Mutations in a nanobody against S-adenosylmethionine decarboxylase proenzyme

The starting design is a 119-residue nanobody that rests its three CDR loops on the S-adenosylmethionine decarboxylase proenzyme of Herbidospora, around the end of a helix. All structures here are computed, so every effect on binding is a prediction, not a measurement.

Target: MTAQIGRFSGIHVIVEFEDADPALLDDESLLRTLLPRAMKEAGATVMEVVSHRFVPQGVTVLTLLAESHASLHTYPQHRAAFVDVFTCGDRADPRKAVSVLAAELTPGRVTTRIIGRGGQRVEATL

Starting binder: QLQLVESGGGLVQPGGSLRLSCEASGFAVGTSSMYWYRQAPGKQRELVAFITASGNTRYADSVKGRFTISRDNAKNTVYLQMNSLRPEDTAIYYCAKKEVVGVILRPYWGKGTPVTVSS

Backbone model:
């Protein structure tokens, strides 16, 4: 067995989507199915999904993953969304999740920051 | 390798119709958002329409009600049906796919197909 068991390490991907379609960003039904699908395609195991659509607009979706989480918070009035994907271990590819989300939400700009945590703490360089 | 090839452009009179096609290779159009852009002489490239992986469609206000984007996954082809064409629709029309590469969003463009609307 490798020394992978019990390691305190993970990768946190923090994403902003901008210039996205407001109607897609306000569609709770779509987003509630999209985020867990993106995480499954990235290789994560989805445990629970919670969502809420705010008045007058905007949606939050949270996924509990086997050892981590992912979240999506949309702002249709700003044509924008915050995404964060935290994964532990090396099975999941958070960049794949971001690609799946972008293919559906059609952003005009994507800004991504990648942060190593715990045993993988490495300062990001631009 | 990834390619997008547009066709169907040409010269048409105001009020006429054209159907543009974009044949893709190297990926399945049904798994991606696909875009039509256009660029008139001396202007910036502008979004005309898109269709998402799940089939949701959106249009620029200037073409809403006149243009329809669709796709045929079996032929790996995206279409733009253009009705009630106007002289201001004159442009080179480009098919596009966008892909997240590392930390940025990169477009892939077709070669473009010219559309001229004039008497």
């Amino acid at each position: 067995m490798t020394a992978q068991i019990g390691r305190f390490s993970g990768i946190h991907v923090i994403v902003e989507f901008e210039d996205a379609d407001p109607a897609l960003l306000d569609d709770e039904s779509l987003l509630r199915t999209l985020l867990p699908r993106a995480m499954k395609e990235a290789g994560a195991t989805v445990m629970e999904v919670v969502s809420h659509r705010f008045v007058p607009q905007g949606v939050t979706v949270l996924t509990l993953l086997a050892e981590s989480h992912a979240s999506l918070h949309t702002y249709p009035q700003h044509r924008a969304a915050f995404v964060d994907v935290f994964t532990c271990g090396d099975r999941a590819d958070p960049r794949k999740a971001v690609s799946v989300l972008a293919a559906e939400l059609t952003p005009g700009r994507v800004t991504t920051r990648i942060i190593g945590r715990g045993g993988q703490r490495v300062e990001a360089t631009l | 390798q990834l390619q997008l090839v547009e066709s169907g452009g040409g010269l048409v009179q105001p009020g006429g119709s054209l159907r543009l096609s974009c044949e893709a290779s190297g990926f399945a159009v049904g798994t991606s958002s696909m875009y039509w852009y256009r660029q008139a002489p001396g202007k910036q490239r502008e979004l005309v329409a898109f269709i998402t992986a799940s089939g949701n469609t959106r249009y620029a206000d200037s073409v809403k009600g006149r243009f329809t984007i669709s796709r045929d996954n079996a032929k790996n082809t995206v279409y733009l049906q253009m009705n009630s064409l106007r002289p201001e629709d004159t442009a080179i029309y480009y098919c596009a796919k966008k892909e997240v590469v590392g930390v940025i969003l990169r477009p892939y463009w077709g070669k473009g197909t010219p559309v001229t609307v004039s008497s």

Numbering is sequential along each chain, not by an antibody scheme. The binder's S33 and Y35 meet target A103 and T106. In CDR2, F50 lies against target D21, L24 and T106, T52 and S54 hydrogen-bond to target E104, and R58 pairs with target D21. CDR3 touches target S99 on the helix and G108, V110 and T112 on the following strand.

Each step mutates the template, the best design so far.

1. Binder Y35 rests against target T106. What does Y35T do? It comes out behind in the prediction and is dropped. No reliable pose emerges, so it is only an inference that threonine is too short to replace the ring.

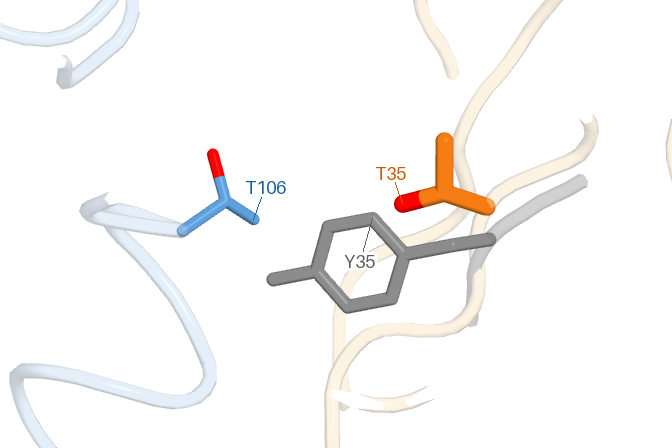
Y35T near target T106, with the old side chain gray, the new one orange and the target blue. Only one of the repeated predictions is pictured each time, with dashes for its possible hydrogen bonds; a bond that most other predictions lack is treated as absent in the text.

2. Binder S33, in CDR1, touches target A103 and hydrogen-bonds to its backbone. How does S33L fare? The calculation disfavors it, and serine stays. The variant's placement is uncertain, though losing the hydroxyl's hydrogen bond may be costly in this template.

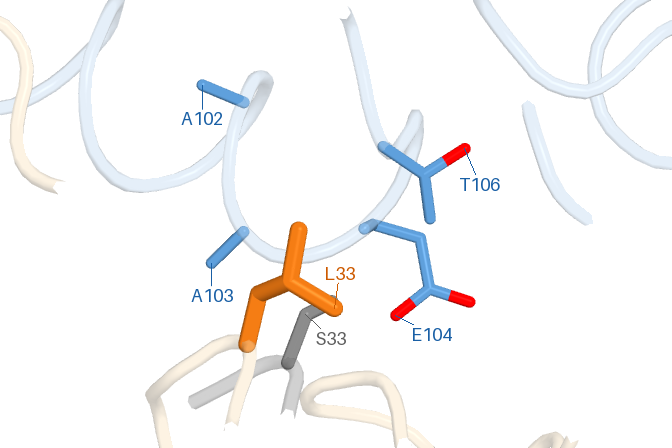
S33L beside target A102, A103, E104 and T106.

3. Binder V103, in CDR3, contacts target T112. What follows from V103F? The predicted effect is positive, and the mutation joins the template. The ring reaches target P94, R95 and V98 on the helix, and V13, T112, I114 and L126 on the strands. It probably fills a largely nonpolar pocket that valine cannot span.

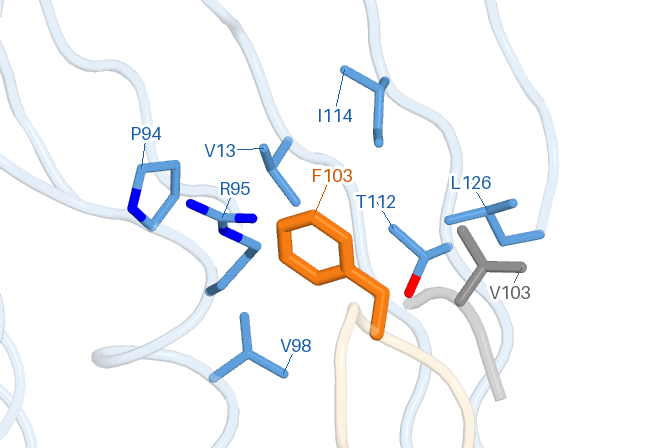
V103F among target V13, P94, R95, V98, T112, I114 and L126.

4. Binder S54, in CDR2, hydrogen-bonds to target E104 through both backbone and side chain. What happens with S54N? It comes out far behind in the prediction and is discarded. With no dependable pose, one plausible reading is that the longer amide cannot reproduce serine's close fit to the carboxylate.

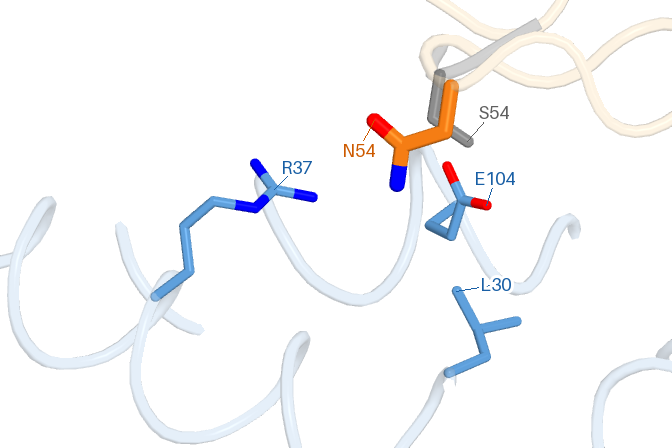
S54N with target L30, R37 and E104.

5. Binder F103 sits between the target's helix and strands. How does F103P compare? The calculation disfavors it, so phenylalanine remains. Proline touches target L126 and makes a backbone hydrogen bond with T112, but gives up the ring's helix contacts. The new bond apparently cannot repay that lost packing.

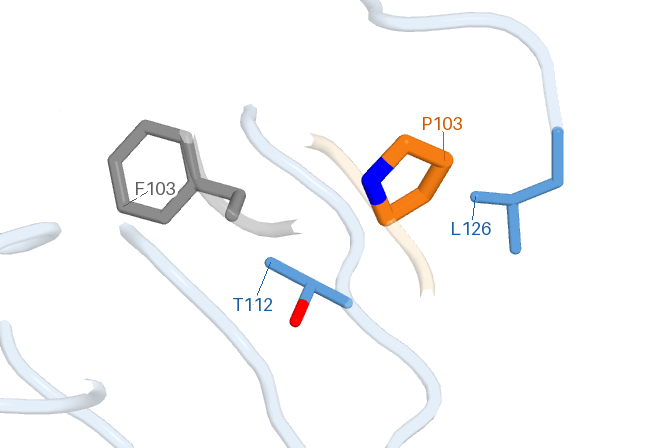
F103P near target T112 and L126, with the old binder laid onto the new pose.

6. Binder R58, in CDR2, lies against target D21 and forms a salt bridge with it. What does R58A do? The predicted effect is about neutral, and the template keeps arginine. Alanine hardly reaches D21, which suggests that the bridge contributes little, perhaps because water competes for both charges.

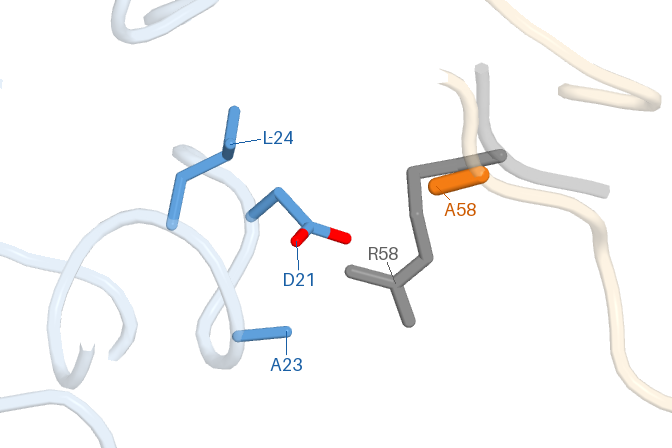
R58A beside target D21, A23 and L24.

7. Binder S33 hydrogen-bonds to the backbone of target A103. How does S33L fare on the template carrying F103? It comes out far ahead in the prediction and is kept. Leucine nestles against target A103 and T106, while binder Y35 loses its T106 contact. Binder A53 gains a backbone hydrogen bond with target A103, and binder T52 settles against E104.

Only V103F separates this template from that of step 2. Perhaps an anchored CDR3 holds the binder where leucine's packing can outweigh the lost hydroxyl.

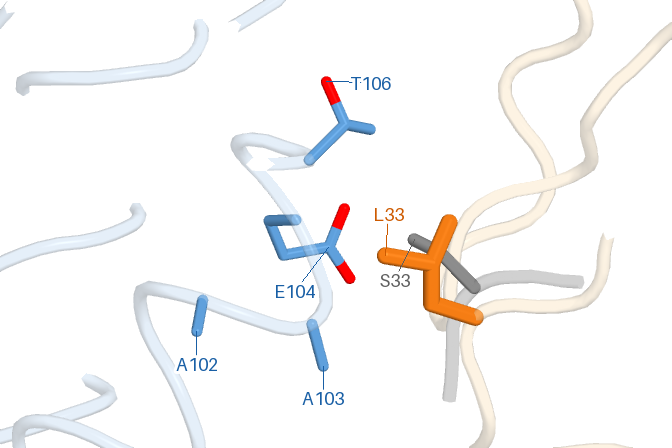
S33L beside target A102, A103, E104 and T106.

8. Binder L33 now covers target A103 and T106. What is the effect of L33F? The calculation strongly disfavors it, and leucine stays. The binder cannot be placed with confidence, but a rigid ring may be too bulky for the helix end.

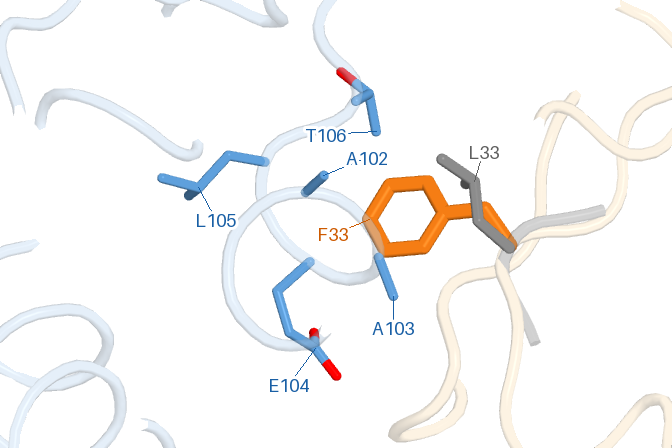
L33F near target A102 through T106, with the variant laid onto the earlier pose.

9. Binder R58 still pairs with target D21. What happens with R58Y? The predicted effect is strongly negative, and the mutation is dropped. The pose is unresolved. Since alanine is tolerated, the ring's shape is a likelier cause than the missing charge.

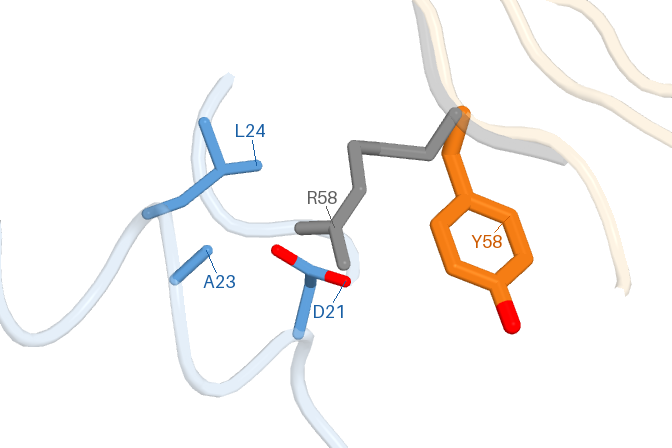
R58Y near target D21, A23 and L24, with the variant laid onto the earlier pose.

10. Binder L33 contacts target A103 and T106. How does the isomeric swap L33I compare? It falls far behind in the prediction, leaving the template unchanged. No trustworthy pose results. Isoleucine matches leucine in size but branches nearer the backbone, so shape seems to matter here.

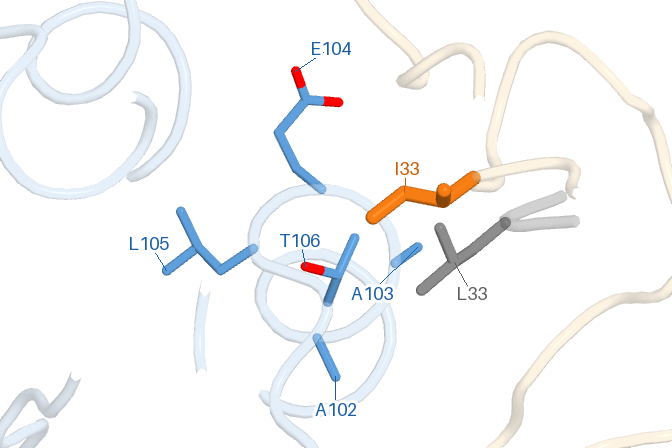
L33I beside target A102 through T106.

11. Binder A53, in CDR2, touches target A103, and their backbones share a hydrogen bond. What does A53Y do? It is heavily disfavored by the calculation, and alanine remains. The arrangement of the complex is uncertain, but backbones this close probably leave little room for tyrosine.

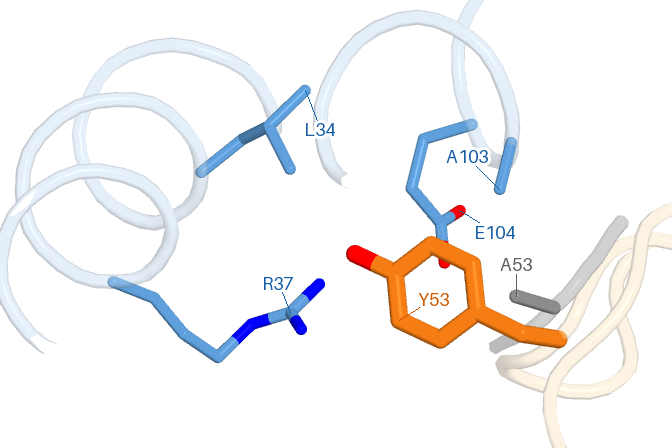
A53Y near target L34, R37, A103 and E104, with the variant laid onto the earlier pose.

12. Binder G102, in CDR3, only grazes target R95 and L126. What follows from G102D? It comes out ahead in the prediction and enters the template. Aspartate forms a salt bridge with R95, likely helping to secure the edge of the pocket that holds binder F103.

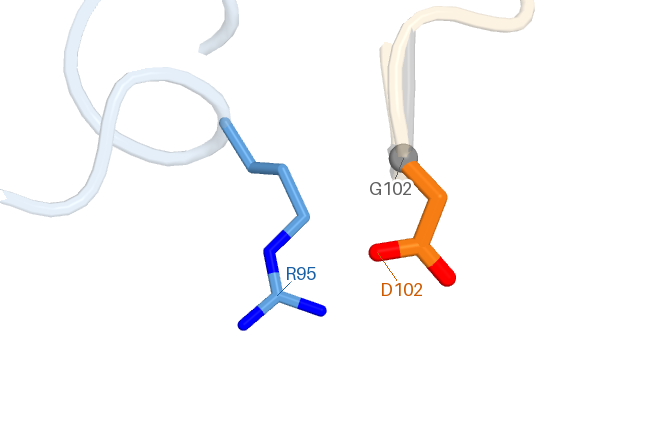
G102D beside target R95.

13. Binder V100, in CDR3, touches target A102 and makes a backbone hydrogen bond to S99. How does V100Y fare? The predicted effect is negative, so valine stays. Tyrosine contacts target V98, S99 and V110 and hydrogen-bonds to T112. Binder F103 gains a backbone bond to T112 but loses P94 and V98, suggesting that the rings compete for space.

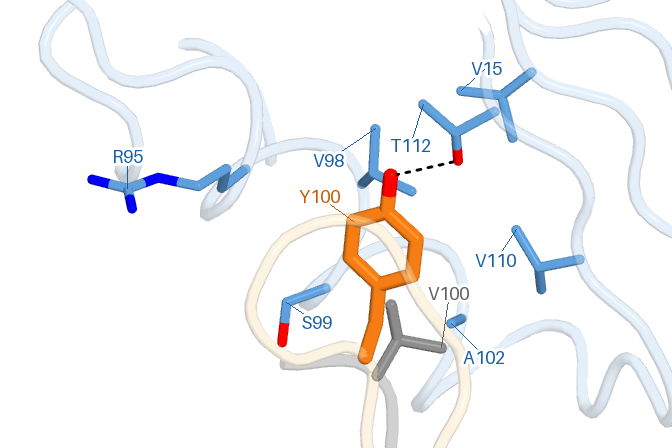
V100Y among target V98, S99, A102, V110 and T112.

14. Binder P107, in CDR3, has no lasting contact with the target. What does P107E do? The calculation favors it, and it is carried forward. Glutamate makes no consistent contact either, so the contacts do not explain the gain. Altered loop flexibility or overall charge might contribute.

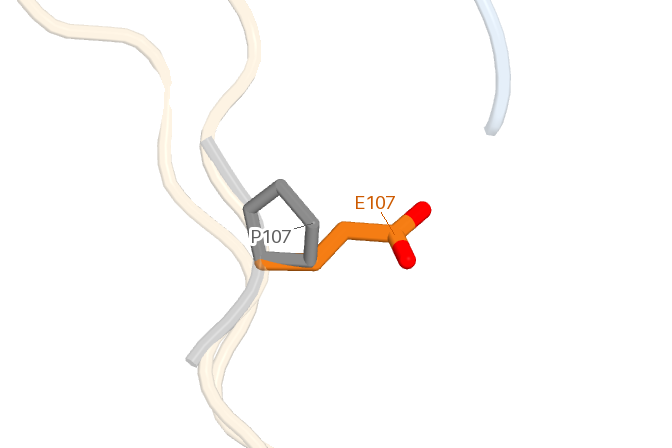
P107E, with no target residue close enough to draw.

15. Binder L33 lies against target A103 and T106. What happens with L33E? It comes out far behind in the prediction and is set aside. Glutamate keeps A103 but loses T106, which binder Y35 touches again. A carboxylate is probably a poor match for the methyl groups of this patch.

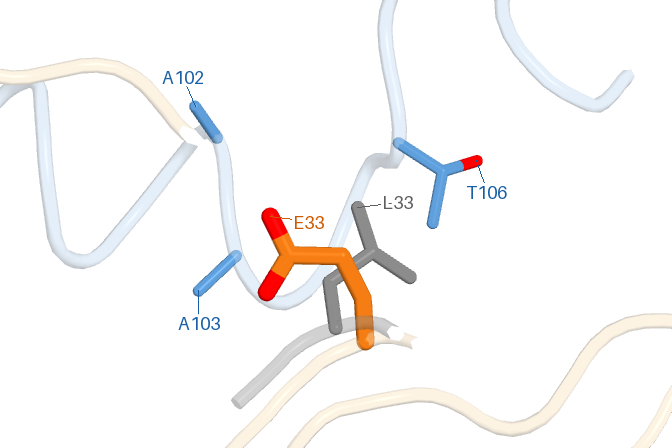
L33E beside target A102, A103 and T106.

16. Binder R106, in CDR3, has no regular partner on the target. How does R106Y compare? It comes out about level in the prediction, and arginine is retained. Tyrosine finds no partner either, consistent with a position outside the interface.

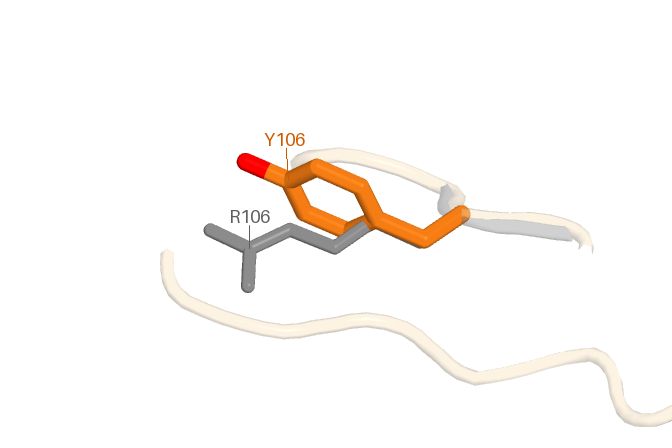
R106Y, with no target residue close enough to draw.

The best design overall carries S33L, G102D, V103F and P107E. It comes out far ahead of the start in the prediction, with a confidently modelled interface.

Final binder: QLQLVESGGGLVQPGGSLRLSCEASGFAVGTSLMYWYRQAPGKQRELVAFITASGNTRYADSVKGRFTISRDNAKNTVYLQMNSLRPEDTAIYYCAKKEVVDFILREYWGKGTPVTVSS

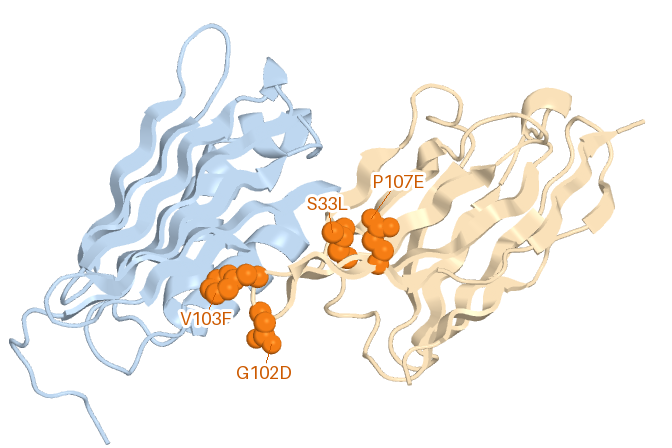
The final complex, with the target pale blue, the binder pale orange and the side chains that differ from the start as orange spheres.

The predictions favor a binder that grips both ends of one target helix. At one end, they favor phenylalanine at binder position 103, wedged between helix and strands, with aspartate at 102 facing target R95. At the other, they favor leucine at binder position 33 over target A103 and T106, a gain seen only with F103 present. Small binder residues A53 and S54 suit the close hydrogen bonds to target A103 and E104, while binder F50 and T52 make contacts whose value is untested. Away from the contacts, glutamate is preferred to proline at binder position 107.

The calculations tolerate alanine at binder position 58 and tyrosine at 106. They argue against tyrosine at 53, 58 or 100, asparagine at 54, proline at 103, and phenylalanine, isoleucine or glutamate at 33, as well as threonine at 35 in the starting design. Added bulk appears to pay only where the target offers a space of matching shape.